User: A phenylalanine sits in a loop of my target, the HigA family addiction module antitoxin from Idiomarinaceae, at a site it shares with methionines and arginines. What suits such a surface?

Target: MRLQMNRVPTHPGTVLLERILKPRQLSLQKAAVNLGVSAKHLSEITRAMKPVTPSMAYRIELATGFSAEMFLRMQIKHDLYQLRQQHFDDVTAIT

Starting minibinder, 82 residues: MKLLKELEKALEDEDFDEEIVLKLVRKVFKYFKNNKDIDKKEARKFKKVLEEAFVKLDDSVDDDLLDEIFEYIIYIHDRINQ

Modelled complex:
């Protein structure tokens, strides 16, 4: 299955769920054991409610072999896109 | 392997040409897919270089092209872990 093109950067938790866990038929409970985290925490990540932190990215690399750096860059891209949609009244340019 | 080294070199340039890199990624993957003799150690090198390409291109190309590269990475990963 191909991800649809969209202008919102993909959250790395979505990639983990859709491209790694689901194709391997791994439940969140089983994957959480492999990753050494609670099923609740993993669920929040896969639902894009919580970030993939550096610790979590490294756990994913150890468990799956997919690059931690790849997950972290996806997270940064997603976070900056969300921040750019916000207005910050308390920030002025440094000149 | 000549193609893989070409891609690595193309990625080292801070001002790399995205079109050239994408072309090389496609050539590298085609070679990998068509060559059953690539062992697991060598396949990990292909995967690493394609992961670097994904990381460096992630803000420069549209999501469909990033999806294409990620599919290649998954293919190599799955073959390593058969």
């Amino acid at each position: 299955m191909r991800l649809q093109m969209n202008r919102v950067p993909t959250h790395p938790g979505t990639v983990l769920l859709e491209r790694i866990l689901k194709p391997r038929q791994l439940s969140l409970q089983k994957a959480a054991v492999n990753l050494g985290v609670s099923a609740k925490h993993l669920s929040e990540i896969t639902r894009a409610m919580k970030p993939v932190t550096p610790s979590m990215a490294y756990r994913i690399e150890l468990a799956t072999g997919f690059s931690a750096e790849m997950f972290l860059r996806m997270q940064i891209k997603h976070d900056l896109y969300q921040l750019r949609q916000q207005h910050f009244d308390d920030v002025t340019a440094i000149t | 392997m000549k193609l893989l080294k070409e891609l690595e070199k193309a990625l080292e340039d801070e001002d790399f040409d995205e079109e050239i890199v994408l072309k090389l990624v496609r050539k590298v993957f085609k070679y990998f897919k068509n060559n059953k003799d690539i062992d697991k150690k060598e396949a990990r090198k292909f995967k690493k270089v394609l992961e670097e390409a994904f990381v460096k291109l992630d803000d420069s190309v549209d999501d469909d092209l990033l999806d294409e590269i990620f599919e290649y990475i998954i293919y190599i990963h799955d073959r390593i872990n058969q």

Model: Each mutant is compared with the parent, the best design so far. All structures and changes in binding described here are predictions, not measurements.

User: What happens with E51H and D64F in the binder?

Model: E51, in helix 3, lies against target S67 and hydrogen-bonds to its backbone; D64, in helix 4, has no steady partner. The mutant ranks lower and is dropped. It cannot be placed reliably on the target, and neither replacement can be blamed alone.

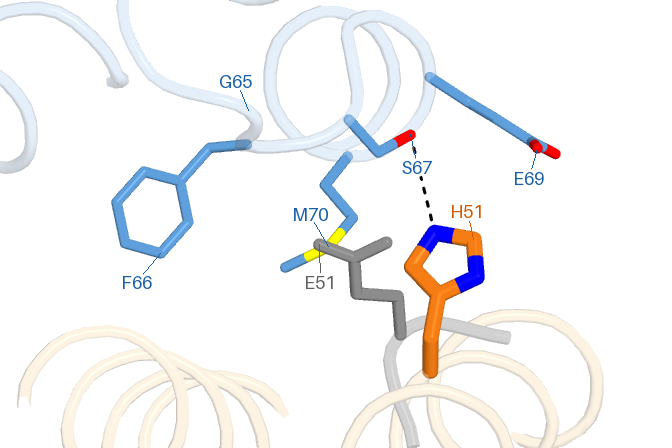
E51H near target F66, S67 and M70, with the old side chain gray, the new one orange and target residues blue. Here and below, any dashes link polar atoms that lie close in one sampled model; the discussion ignores those that don't recur across predictions.

User: And D63W?

Model: D63, in helix 4, makes no lasting contact. The replacement is predicted to be tolerated, and the parent stays. Tryptophan rests on target R7 and T10, and binder E19 meets target L3, so added contact need not bring a benefit.

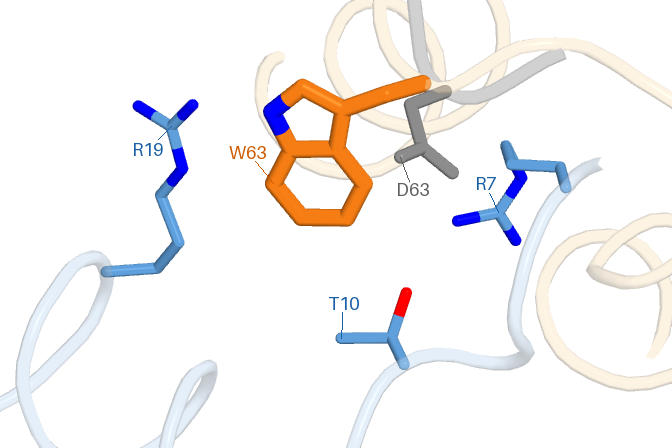
D63W near target R7, T10 and R19, with the parent overlaid on the mutant's pose.

User: What about E51K with D64N?

Model: Again, E51 bonds to the backbone of target S67, while D64 is free. This pair is predicted to be damaging and is discarded. No dependable pose emerges; losing glutamate's hydrogen-bond acceptor may matter, but the two effects cannot be separated.

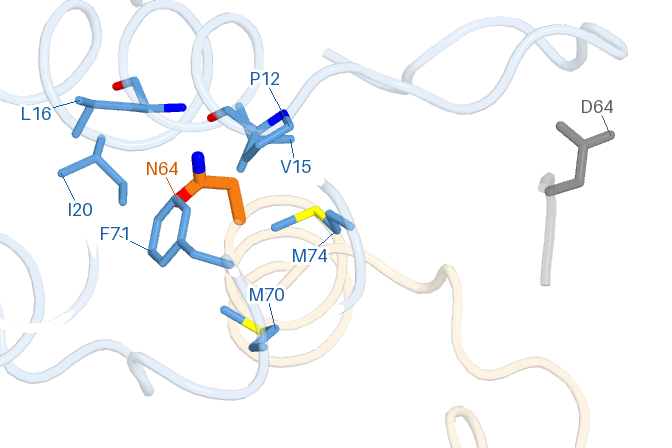
D64N overlaid on the parent's pose, with target V15, I20, M70 and M74.

User: How does D63E fare?

Model: D63 has no regular partner to lose. The ranking holds level and the parent remains. Glutamate keeps the charge on a longer arm, but its placement is too uncertain to interpret.

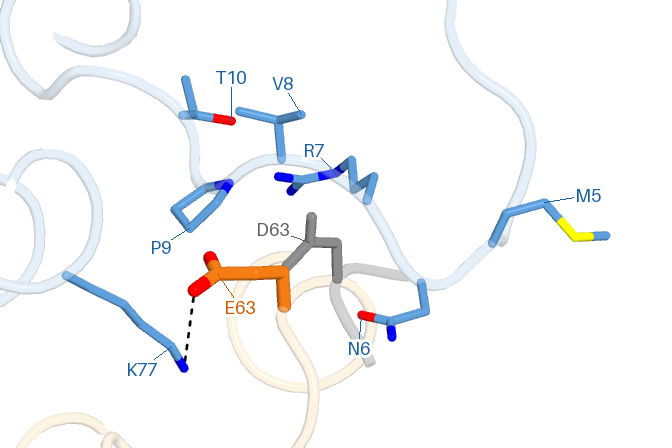
D63E with target R7, P9, T10 and K77.

User: And D62S?

Model: D62, in the loop before helix 4, touches nothing consistently. The modelled interface improves, making this the parent. S62 sits against target R2, while binder V55 loses contact with target M70. A small, neutral residue may let the loop settle beside the target's N-terminus.

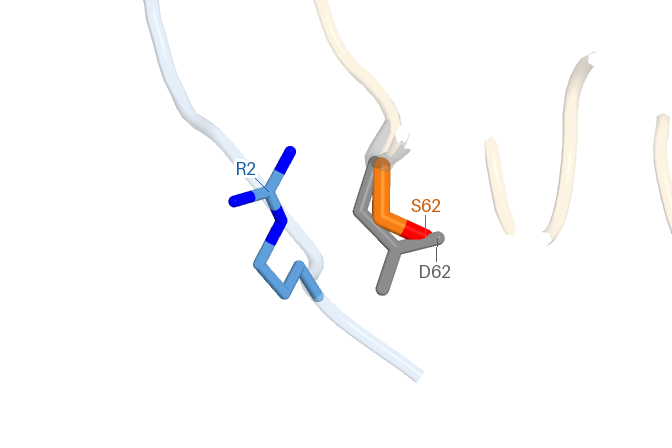
D62S beside target R2, with the earlier binder overlaid on the mutant's pose.

User: What does I74S do?

Model: I74, in helix 4, leans on target F66, the loop phenylalanine. The mutant ranks far higher and is carried forward. Serine only grazes target R19, R24 and F66, so new contacts do not explain the gain. Perhaps a branched, greasy side chain crowds this spot beside two arginines.

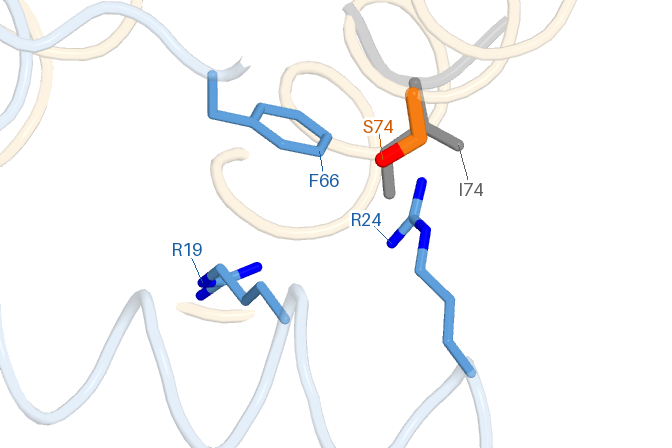
I74S with target R19, R24 and F66.

User: And E51K with L65A?

Model: In this parent, E51 lies against target M70, and L65, in helix 4, against target R2. The modelled interface deteriorates sharply, so both are left behind. There is no trustworthy pose. Every mutant replacing E51 ranks lower, which implicates the glutamate, although each carries a second change.

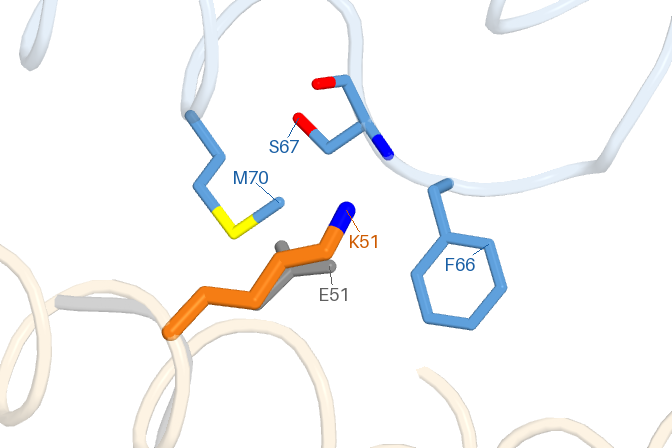
E51K overlaid on the parent's pose, near target F66, S67 and M70.

User: What about F70W?

Model: F70, in helix 4, nestles among target V15, R19, I20, F66 and M70. The replacement is predicted to be advantageous and joins the parent. Tryptophan keeps those neighbours, and its larger ring probably fills this mostly hydrophobic patch better. Elsewhere, binder E52 gains a salt bridge to target R73, while binder D78 loses one to target R24.

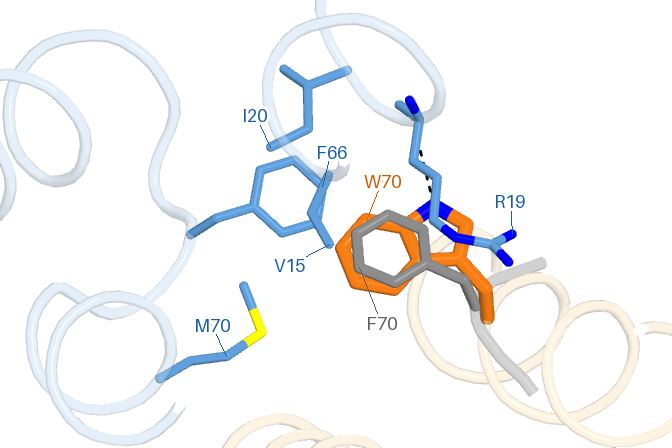
F70W among target V15, R19, I20, F66 and M70.

User: And E19Q?

Model: E19, in helix 2, touches target L3. The ranking is essentially unchanged, so E19 stays. Glutamine makes the same contact, suggesting that charge matters little here.

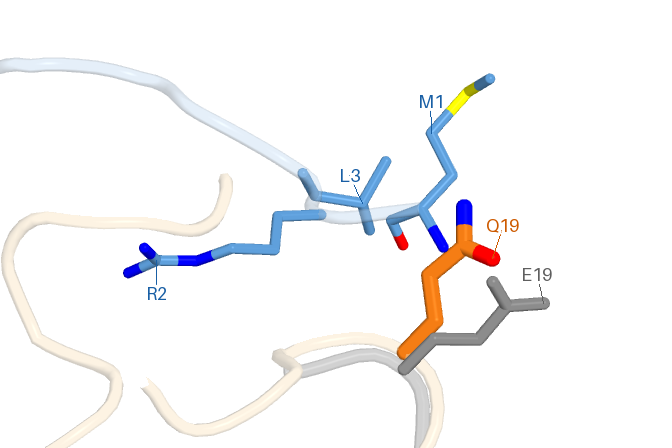
E19Q beside target M1, R2 and L3.

User: How about D58S?

Model: D58, in helix 3, now lies against target T10, hydrogen-bonding to its side chain and backbone, while its own backbone bonds to target R7. The mutant ranks far lower and is rejected. Serine merely brushes target R7 through T10, M74 and K77. Binder E52 also loses its bridge to target R73, and binder F54 its contact with target R19. Serine probably lacks the reach and the paired oxygens needed to hold this network.

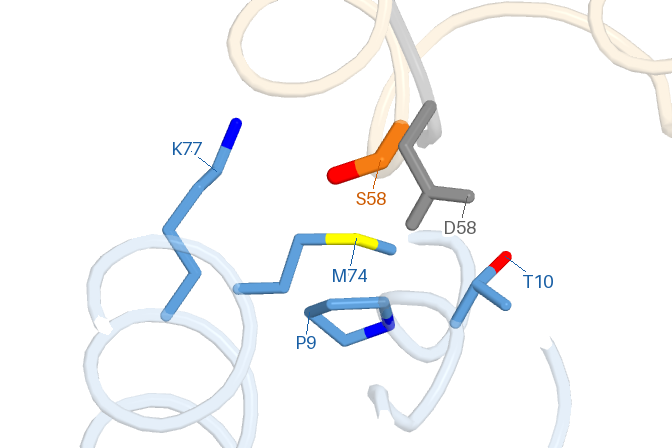
D58S with target P9, T10, M74 and K77.

User: What happens with D63Q and H77N?

Model: D63 now forms a salt bridge with target R7. H77, also in helix 4, hydrogen-bonds to the backbone of target T64 and rests on target G65 and F66. The modelled interface improves, and both replacements are kept. Q63 hydrogen-bonds to target R19, while N77 preserves histidine's contacts. Binder L22 gains target M1, and binder K47 leaves target F66. Either the new bond or a more compact fit against the loop could help; neither is tested alone.

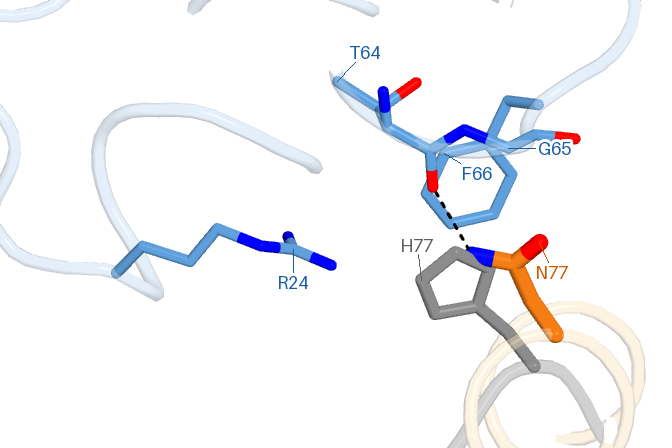
H77N with target R24, T64, G65 and F66.

User: And E52R?

Model: E52, in helix 3, now only skims target R73. Reversing its charge is predicted to be tolerated, though the parent is retained. R52 puts a positive charge near that arginine; perhaps flexibility and solvent soften the repulsion.

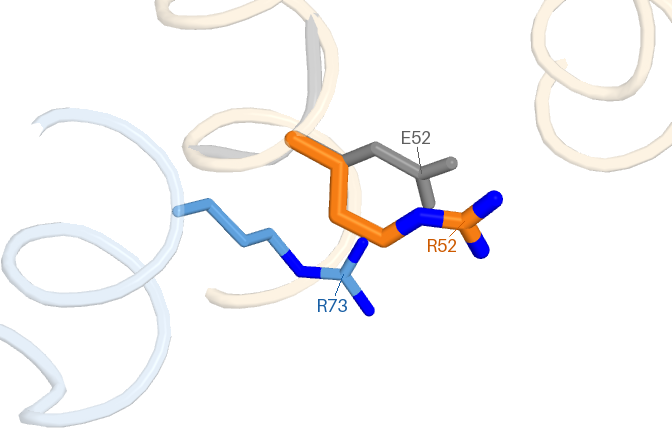
E52R beside target R73.

User: What does L66M do?

Model: L66, in helix 4, has glancing contact with target R7 and R19. The mutant ranks alongside the parent and is not adopted. Methionine is just as loosely engaged, suggesting a peripheral position.

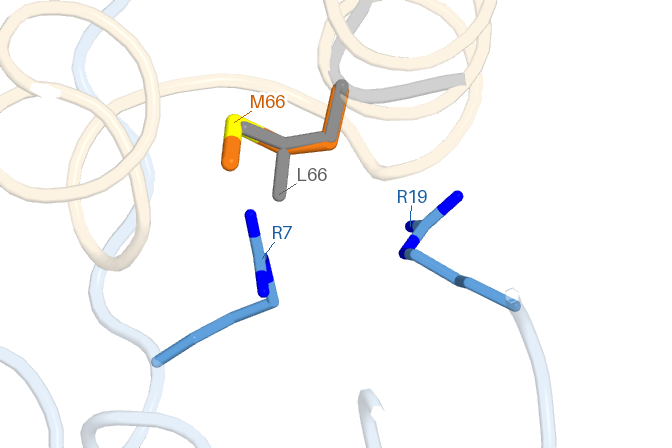
L66M with target R7 and R19.

User: And L65I?

Model: L65 now scarcely reaches target M1 and R2. The modelled interface is about as good, so leucine stays. I65 and binder V61 both settle against target L3, apparently adding little.

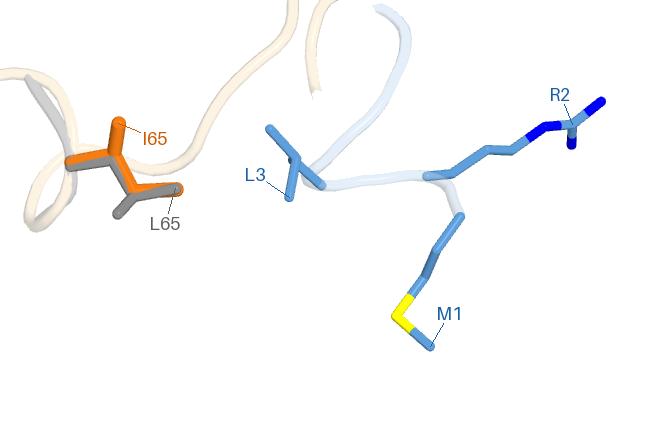
L65I beside target M1, R2 and L3.

User: What about E18P with L66M?

Model: E18, in helix 2, grazes target M1, as L66 does target R7 and R19. The pair is predicted to be tolerated, without displacing the parent. Proline has no steady contact, M66 remains marginal, and binder F54 picks up target V15. Both replaced positions seem to contribute little.

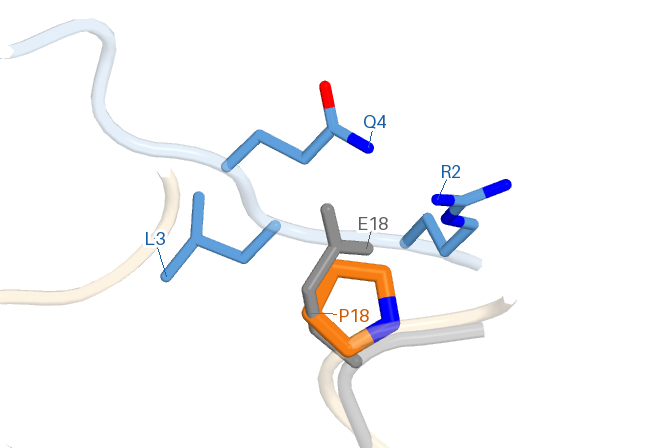
E18P with target R2, L3 and Q4.

User: And D13N with S60K?

Model: Both lie in binder loops: D13 has no stable partner, and S60 brushes target L3 and Q4. The ranking hardly moves, and the parent stands. N13 remains free and K60 keeps the same light touch, which may explain the indifference. Binder V61 gains target L3, while binder L22 loses target M1.

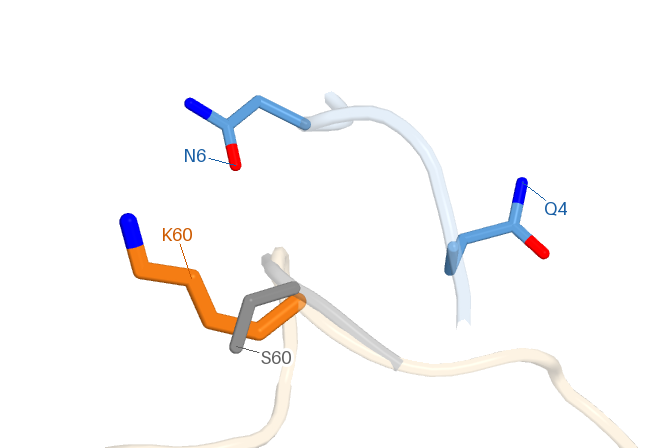
S60K near target Q4 and N6.

User: Which design is best overall?

Model: The one carrying D62S, D63Q, F70W, I74S and H77N. It ranks far higher than the start, with a confidently predicted interface.

Final design: MKLLKELEKALEDEDFDEEIVLKLVRKVFKYFKNNKDIDKKEARKFKKVLEEAFVKLDDSVSQDLLDEIWEYISYINDRINQ

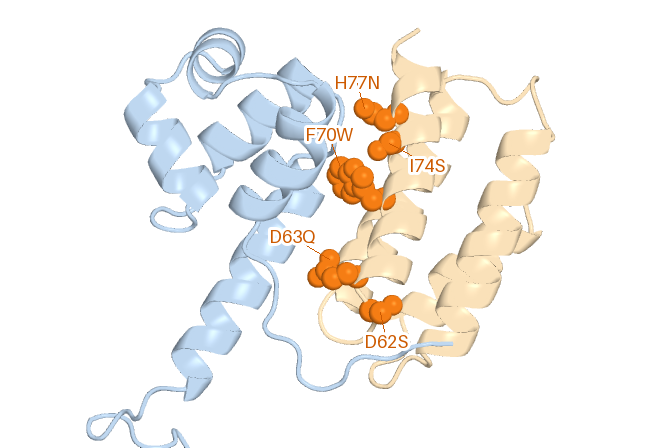
The final complex, with the target pale blue, the binder pale orange and side chains that differ from the start as orange spheres.

User: So what does this target want from a binder?

Model: The predictions favor a hydrophobic centre bordered by hydrogen bonds. At binder position 70, they prefer tryptophan, which covers the patch around target F66 and also bonds to the backbone of target R19. Binder I73 adds contact with that phenylalanine, and binder F54 and V55 lie over target M74, though these three are untested.

Around that centre, they favor aspartate at 58 for target T10 and, less certainly, glutamate at 51 for target S67. Small, polar serine is preferred to isoleucine at 74 and to aspartate at 62. Glutamine at 63 and asparagine at 77, bonding to target R19 and T64 respectively, are supported only as a pair.

The predictions argue against shortening D58 to serine, putting lysine or histidine at 51, or restoring isoleucine's bulk at 74. The replacements tried at binder positions 13, 18, 19, 52, 60 and 66 offer no clear predicted gain.